A protein surface that mixes exposed hydrocarbon with carboxylate groups poses two problems at once. A partner has to cover the nonpolar side chains, and it has to offer the neighbouring charges something in return for the water they lose. The site considered here, a largely helical face of a TIGR00268 family protein from unclassified Acidobacteriota, is such a surface, and its designed partner is an 87-residue helical minibinder.

The target sequence, which may be one domain of the protein: MKELIHIRNTEGNIASPEEKENLLLARLAETPSLIVALSGGADSAYLAWAAHDVLGAGTLSVTALSPSYSAHDRAIVEEFVSKLGLRHEFIETREMDNPAYRANATDRCYFCKDELFSALDELARARGFAAVAYGVNADDTLDFRPGHRAATEHRVLAPLLDAGLSKAEIRLLSRRAGLPTWDRPSSACLASRLPYGTEVTPERLGLVERGLSDNSSE

The starting binder: SKEEIREIIEEISAIEDVLRKNISALALYEKRKRHGEEVDIEELKEKVADFSRELLKKYDAKELAAILFNVYYDLGDIKRELEEMLQ

Co-folded model of the target and the binder:
């Protein structure tokens, strides 16, 4: 907190959102090919769009399917990919096979992301992709988030963070690009709705999803 | 001394600003080219620093933007370390 309070005028104060987008494009151009983790939130969608713009056929967007991934977010991804003509695949992840994930402790997100990035690393290796990226932004407090620790251990690229793009800037730039996802909230897995310590089970995830659908009037 | 560290941070920040502007011009030129717009290399040369103009003799704009981003990124890491020393 002390450091962050004293450093309120950082790179964002100097660079415009447009300059940061150009930094992002330069960052993406460093690799000949890239797998992008696409969840259906604004950040991952913006990253997938930017990577597609720079690398064209060198981009593959990938969405992990599991009991924790909602049908609503899946529908959003399918529409987004179709509209933009992105190369895209779904893969299945097996975090539900991991007792440490099912325990639903405060580090649950580490095990989820660890499984995701292991699967994406294998896919990249099998298909000859040079790198994997995910859509963490500069506003995320990632030093203490278990999911980012997994990304660091797997050496997954964080291009939005590297370019200094905030959540608000990503939304602005997404809207300017005409992306239908520009105002989407971050995708939160269904397990995040369970109290810590409550075991993650397919039945409980189904109940969570049903409750969310009823409240959203979808 | 802490004053010397602050001066180095200011120097790095000035270099970062130059790099950011050059990277932005190069990346925008390449974006327009990818989208089929007419591009003018002489206009690009007017928007970048002398070192970029010299390097454009060897690298295309896409390659140069990537090279300059790597330098920019490393300077950011160094600056962050120096800022931590002021705590």
């Amino acid at each position: 907190m002390k450091e962050l309070i004293h450093i309120r005028n950082t790179e964002g104060n100097i660079a415009s959102p447009e300059e940061k987008e150009n930094l992002l494009l330069a960052r993406l151009a460093e690799t000949p090919s890239l797998i992008v983790a696409l969840s259906g939130g604004a950040d991952s969608a913006y990253l997938a769009w930017a990577a597609h713009d720079v690398l064209g056929a060198g981009t593959l967007s990938v969405t992990a399917l599991s009991p924790s991934y909602s049908a609503h977010d899946r529908a959003i991804v399918e529409e987004f990919v179709s509209k933009l003509g992105l190369r895209h695949e779904f893969i299945e992840t097996r975090e539900m096979d991991n007792p440490a994930y099912r325990a639903n402790a405060t580090d649950r997100c580490y095990f989820c992301k660890d499984e995701l990035f292991s699967a994406l690393d294998e896919l990249a290796r099998a298909r000859g992709f040079a790198a994997v990226a995910y859509g963490v932004n500069a506003d995320d407090t990632l030093d203490f988030r278990p999911g980012h620790r997994a990304a660091t251990e797997h050496r997954v690229l964080a291009p939005l963070l590297d370019a200094g793009l905030s959540k608000a800037e990503i939304r602005l730039l997404s809207r300017r690009a005409g992306l239908p996802t520009w105002d989407r909230p971050s995708s939160a897995c269904l397990a995040s709705r369970l109290p810590y310590g409550t075991e993650v089970t397919p039945e409980r995830l189904g109940l969570v999803e049903r409750g969310l659908s009823d409240n959203s009037s979808e | 001394s802490k004053e010397e560290i602050r001066e180095i941070i200011e120097e790095i920040s000035a270099i970062e600003d130059v790099l950011r502007k050059n990277i932005s011009a190069l990346a925008l030129y390449e974006k327009r080219k990818r989208h089929g717009e007419e591009v003018d290399i002489e206009e690009l040369k007017e928007k970048v620093a002398d070192f970029s103009r010299e390097l454009l003799k060897k690298y295309d704009a896409k390659e140069l933007a990537a090279i300059l981003f790597n330098v920019y990124y490393d300077l950011g890491d160094i600056k962050r370390e120096l800022e931590e020393m002021l705590q």

All structures and outcomes described here are computed, so statements about binding express the predicted quality of an interface and rest on no experiment.

The starting binder meets the target with two helices. On helix 1, Arg20 and Ile23 lie against target Leu23, Ser24 hydrogen-bonds to target Asn22, Lys31 pairs with target Glu21, and Arg34 and His35 engage target Asp53. On helix 4, Ala66 rests against target Glu30, Phe69 and Tyr72 help cover target Leu23, and Tyr73 meets target Asp162. Each trial applies one or more edits to the parent sequence, meaning the best design up to that point, and is compared with it.

Trial 1, A66R/F69Q/Y73H, scores below the parent sequence. The edits replace a methyl group beside target Glu30, a phenyl ring against target Leu23, Arg27 and Asp162, and a phenol against Asp162. The variant cannot be placed reliably on the target, so its contacts are unknown. Loss of nonpolar surface from helix 4 is a plausible cause, though no one edit can be singled out.

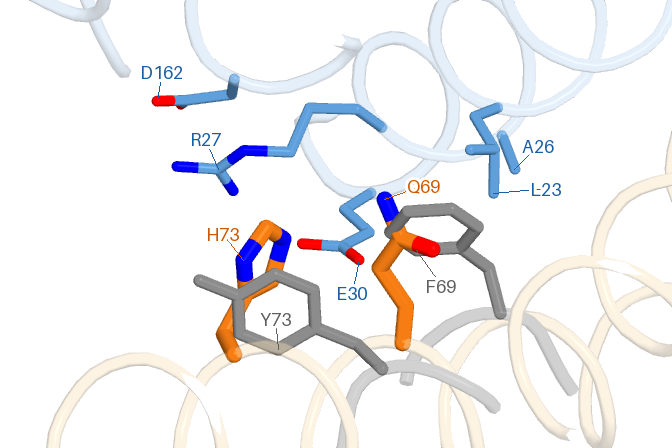
F69Q and Y73H near target Leu23, Arg27 and Asp162, with old side chains in gray, new ones in orange and target residues in blue. Here and below, any dashes link polar atoms that lie close in one sampled model; a bond that most other predictions lack is treated as absent in the text.

In trial 2, D17A/K31R/N70R, predicted binding is much stronger. Where binder Lys31 pairs only with target Glu21, Arg31 bridges Glu21 and Asp53 and lies against target Leu25. Binder Asn70 only grazes target Glu30, whereas Arg70 forms a salt bridge and a backbone hydrogen bond with it. Ala17 brushes target Asn13 in place of an aspartate with no steady partner, and the binder shifts on the site. The broad guanidinium group of arginine can serve two carboxylates, and a less negative binder probably suits this acidic face, but the gain belongs to the edits as a set. All three are carried forward.

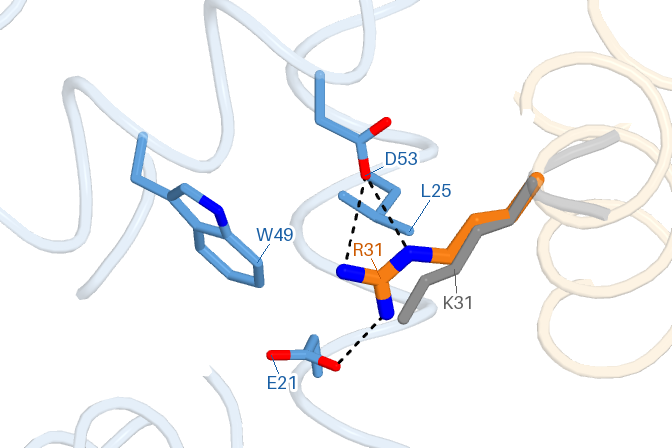
K31R with target Glu21, Leu25, Trp49 and Asp53.

Trial 3, K21R/S24T/E83A, is predicted to be strongly deleterious. In the parent sequence, Lys21 forms a salt bridge with target Glu19, Ser24 sits against target Asn22 and hydrogen-bonds to it, and Glu83 has no lasting contact. The variant yields no dependable complex. Threonine retains the hydroxyl, but its extra methyl group may crowd a close contact.

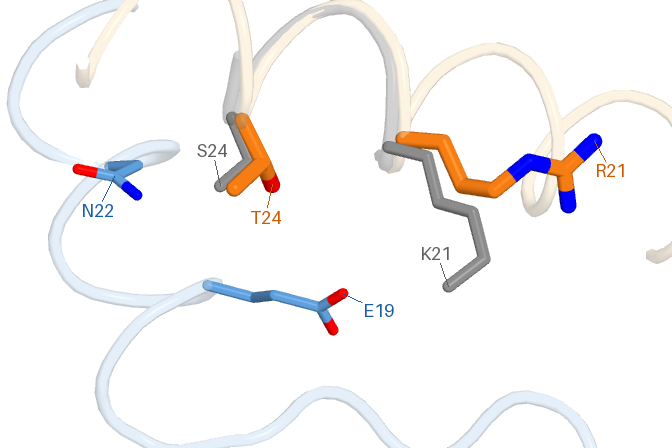
S24T and K21R overlaid on the parent pose, beside target Glu19 and Asn22.

With S24V alone, in trial 4, predicted affinity is far lower. Valine cannot reproduce the bond from the serine hydroxyl to target Asn22, and the binder's position becomes uncertain. Valine and threonine both branch at the β-carbon, so a shortage of room would account for both trials, with the missing hydroxyl a possible further cost here.

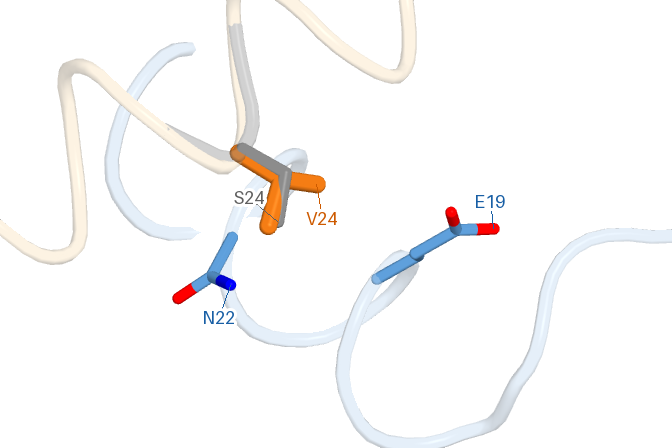
S24V overlaid on the parent pose, beside target Glu19 and Asn22.

Trial 5, F69K/Y72V/E83S, scores far below the parent sequence. Binder Phe69 now spans target Leu23, Ala26, Arg27 and Asp162, while Tyr72 adds cover for Leu23. No trustworthy arrangement emerges for the variant. Removing both rings probably uncovers the leucine, and the lysine would bring a positive charge near target Arg27, although these effects cannot be separated from that of E83S.

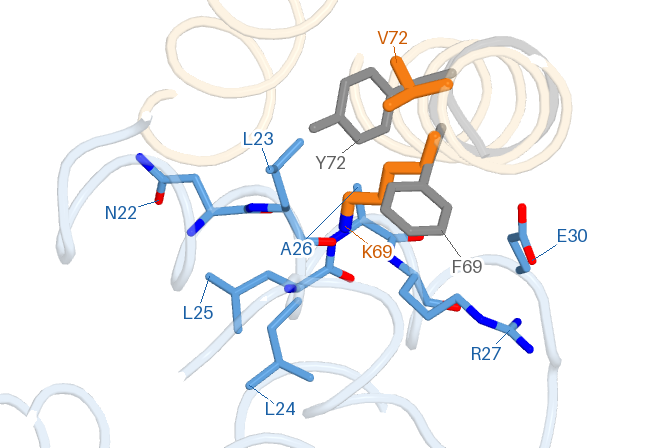
F69K and Y72V superimposed on the parent pose, with target Leu23, Ala26 and Arg27.

For trial 6, L28S/A66N/L86E, predicted binding is much weaker. Of the original binder residues, Ala66 is the most engaged, nestling against target Ala29 and Glu30. Leu28 only skims target Asn22, and Leu86 has no steady partner. The variant's contacts cannot be assigned. A polar amide may fit poorly where the alanine methyl sits, but this trial alone does not establish that.

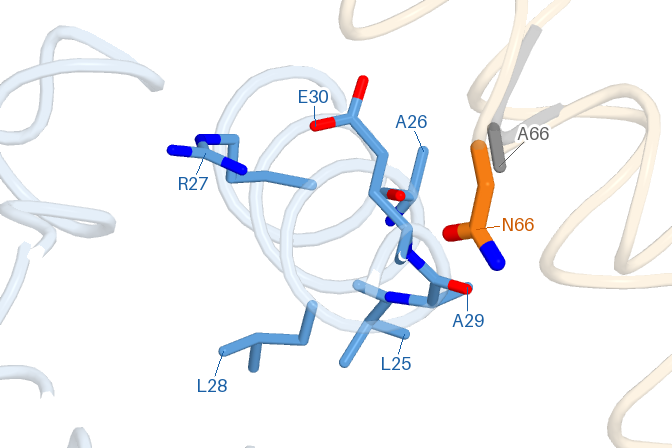
A66N superimposed on the parent pose, with target Ala26, Ala29 and Glu30.

The single edit of trial 7, R31A, is predicted to be highly deleterious. Alanine has neither the charge to pair with target Glu21 and Asp53 nor the length to lie along target Leu25, and the model no longer settles on a binding mode. The result indicates that the parent sequence depends heavily on Arg31.

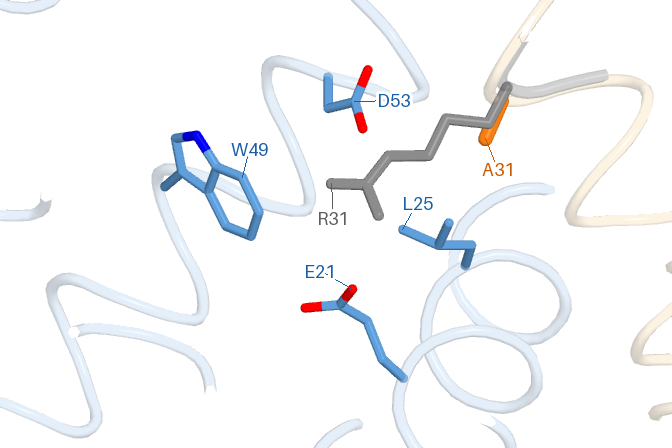
R31A placed on the parent pose, with target Glu21, Leu25, Trp49 and Asp53.

Trial 8, A17N/R20T/R31N, gives lower predicted affinity. Binder Asn17 hydrogen-bonds to the backbone of target Asn13 and Ala15, where alanine makes only a glancing contact. Thr20 gives up the arginine's bond to the Asn13 backbone and rests against target Ala15, Lys20 and Leu23, while Asn31 keeps none of the contacts of Arg31. The binder shifts, so that its Tyr72 and Tyr73 gain hydrogen bonds to target Asp162 and Arg27, respectively, and its Arg34 loses both salt bridge and hydrogen bond to target Asp53. The new bonds apparently fail to repay what is lost at the acidic patch.

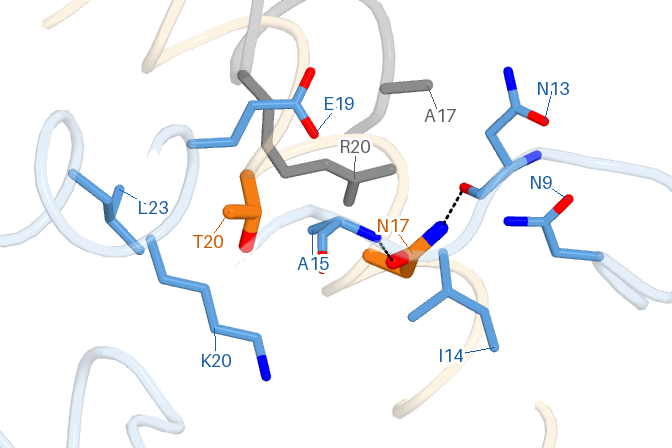
R20T and A17N with target Asn13, Ile14, Ala15, Lys20 and Leu23.

A66Y, in trial 9, scores far below the parent sequence. A large phenolic ring replaces the methyl group that meets target Ala29 and Glu30, and no reliable placement is found. The two helices probably approach too closely here to admit it.

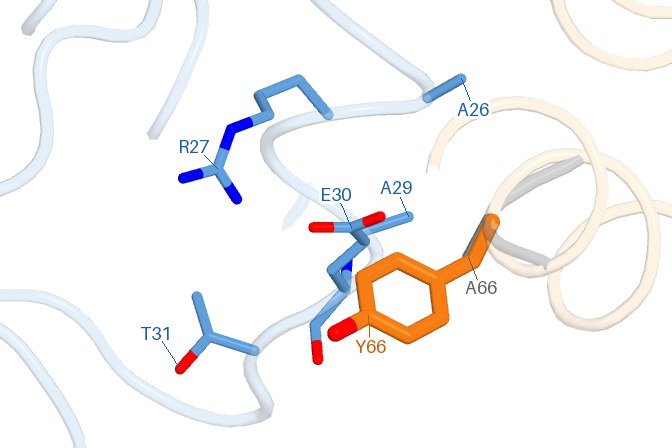
A66Y placed on the parent pose, near target Ala26, Ala29 and Glu30.

In trial 10, R31Y makes predicted binding much weaker. Tyrosine could in principle cover target Leu25, but it cannot form salt bridges with target Glu21 and Asp53, and the modelled complex is ill defined. Taken with the alanine and asparagine variants, this suggests that binder position 31 needs a positive charge on a long side chain.

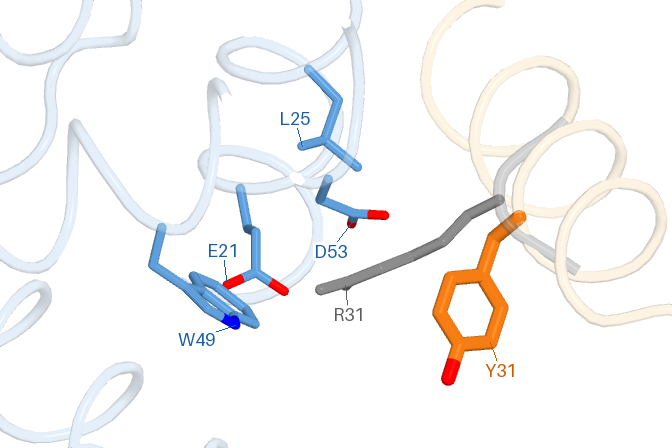
R31Y overlaid on the parent pose, with target Glu21, Leu25, Trp49 and Asp53.

Trial 11, E10D/A66N/R70K, is predicted to be strongly deleterious. Binder Glu10 makes only slight contact with target Asn9, but Ala66 and Arg70 both engage target Glu30. The variant's geometry is too uncertain to interpret. Two of the edits conserve charge, which casts suspicion on A66N, shared with trial 6, although lysine may also fail to reproduce the hydrogen bonding of Arg70.

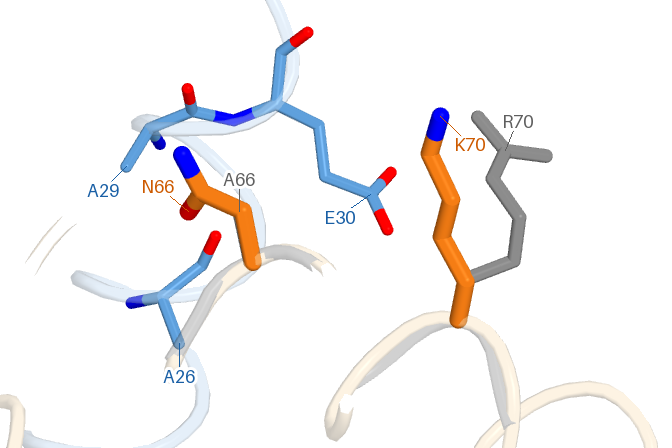
A66N and R70K overlaid on the parent pose, with target Ala26, Ala29 and Glu30.

With D74T, in trial 12, predicted affinity is far lower. Neither aspartate nor threonine at binder position 74 holds a steady contact with the target, so the contacts do not explain the result.

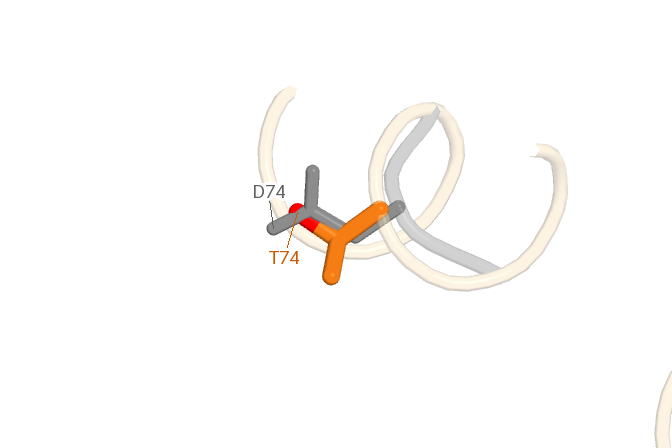
D74T on the binder, with no target residue near enough to be drawn.

Trial 13, R20E/E83R/Q87L, scores far below the parent sequence. Binder Arg20 hydrogen-bonds to the backbone of target Asn13 and lies against target Leu23, whereas Glu83 and Gln87 have no regular partners. The variant cannot be positioned with any certainty. R20E is the likeliest cause, since glutamate is shorter, lacks the arginine's hydrogen-bond donors and adds negative charge opposite an acidic surface, but it is not tested alone.

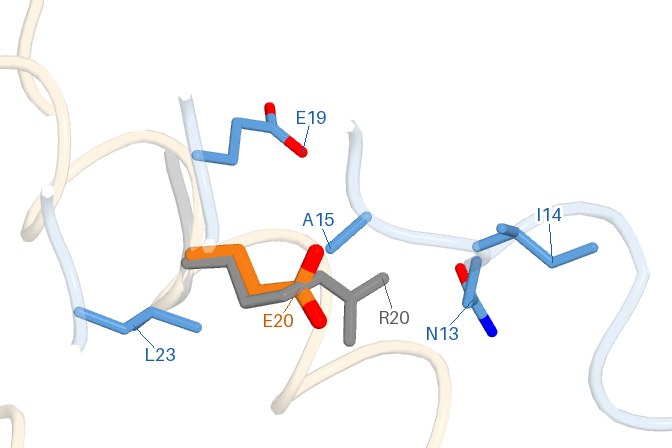
R20E superimposed on the parent pose, with target Asn13, Ala15, Glu19 and Leu23.

In trial 14, E83W, predicted binding is weaker. The tryptophan, like the glutamate it replaces, forms no persistent contact with the target. The added nonpolar surface thus finds no partner, and the contacts offer no reason for the decline.

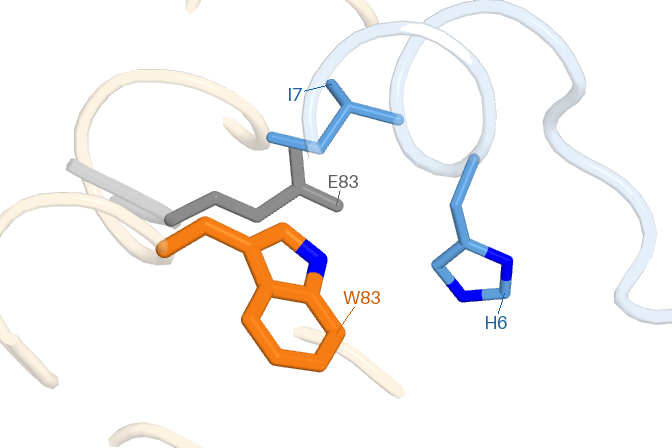
E83W with target His6 and Ile7.

Trial 15, A66V, is predicted to be beneficial. Valine meets the same target residues as alanine, Ala29 and Glu30, while binder Phe69 loses its contact with target Asp162. A modest increase in hydrocarbon probably fills the space more completely. That reading fits the other variants at this position, since tyrosine is much larger, asparagine is polar, and arginine is both long and charged. Val66 joins the parent sequence.

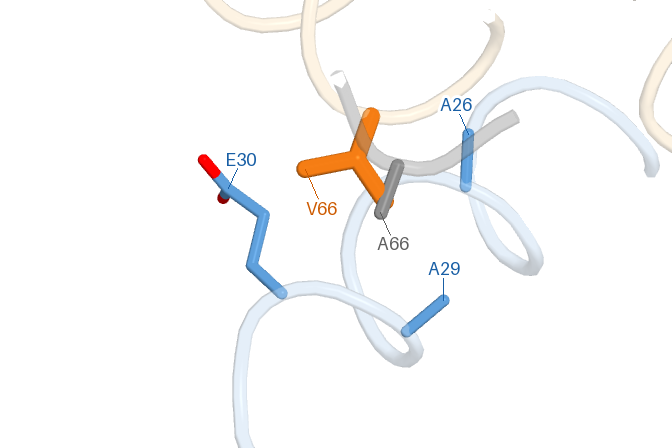
A66V with target Ala26, Ala29 and Glu30.

For trial 16, R31N/R34Y/V66K, predicted affinity is much lower. The edits remove both binder arginines that pair with target Asp53, along with the bridge to target Glu21, and put a long charged chain where valine meets target Ala29 and Glu30. No credible complex results. Earlier trials make positions 31 and 66 both likely contributors, and the share due to R34Y is unknown.

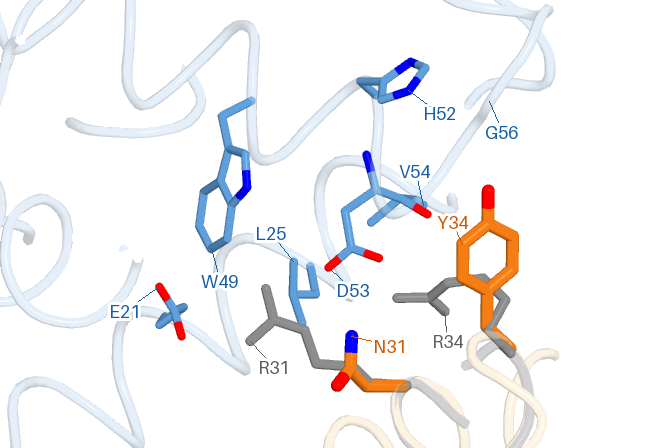
R31N and R34Y placed on the parent pose, with target Glu21, Leu25, Asp53 and Val54.

L28S alone, in trial 17, scores above the parent sequence and is kept. Serine, like leucine, only skims target Asn22, so the contacts do not account for the gain, though a small polar residue may be better suited to the rim of the interface. The same edit is part of trial 6, whose large loss now seems more likely to stem from A66N or L86E, allowing for the different parent sequence.

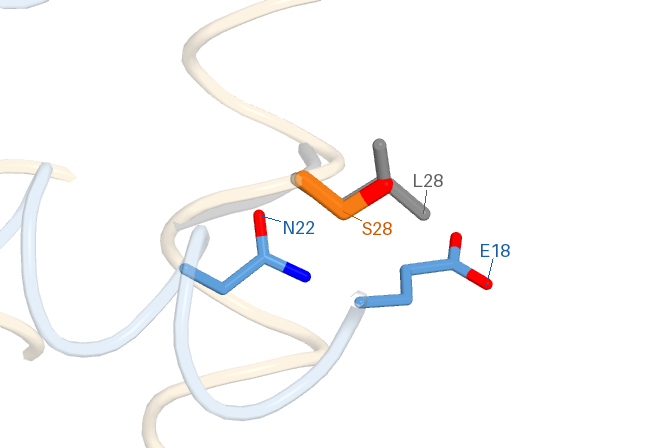
L28S with target Glu18 and Asn22.

The best design overall is that of trial 17, which carries D17A/L28S/K31R/A66V/N70R. It scores far above the starting binder, and its interface is predicted with confidence.

Its sequence: SKEEIREIIEEISAIEAVLRKNISALASYERRKRHGEEVDIEELKEKVADFSRELLKKYDAKELAVILFRVYYDLGDIKRELEEMLQ

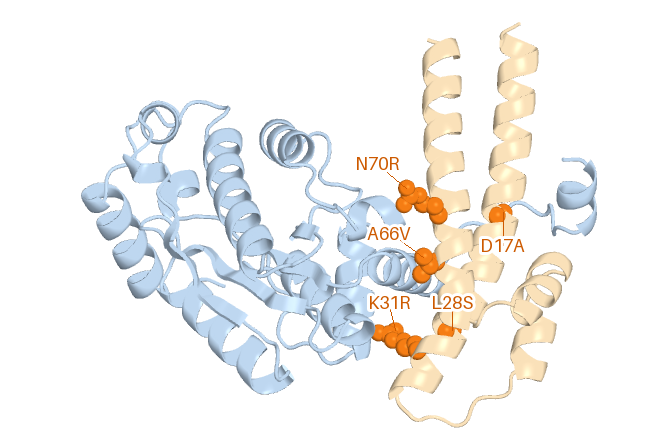
The whole final complex, with the target in pale blue, the binder in pale orange and side chains that differ from the start as orange spheres.

The predictions favor a binder that covers the target's Leu23 with nonpolar groups and meets the surrounding carboxylates with arginine. The clearest case is binder Arg31, which bridges target Glu21 and Asp53, with binder Arg34 and His35 also engaging Asp53. Binder Arg70 pairs with target Glu30, though its contribution is never isolated. Target Leu23 is covered by binder Arg20, Ile23, Phe69 and Tyr72, and the support for keeping the arginine and the two rings comes from combined edits. Close contacts call for compact side chains: serine at binder position 24 against target Asn22, and valine, in preference to alanine, at position 66 against target Ala29 and Glu30. At peripheral position 28, serine is preferred to leucine.

The same predictions disfavor an uncharged residue at binder position 31, β-branching at 24, and bulky or probably polar side chains at 66. They also disfavor threonine in place of Asp74 and tryptophan in place of Glu83, so a binder residue without a steady target contact cannot be assumed free to change.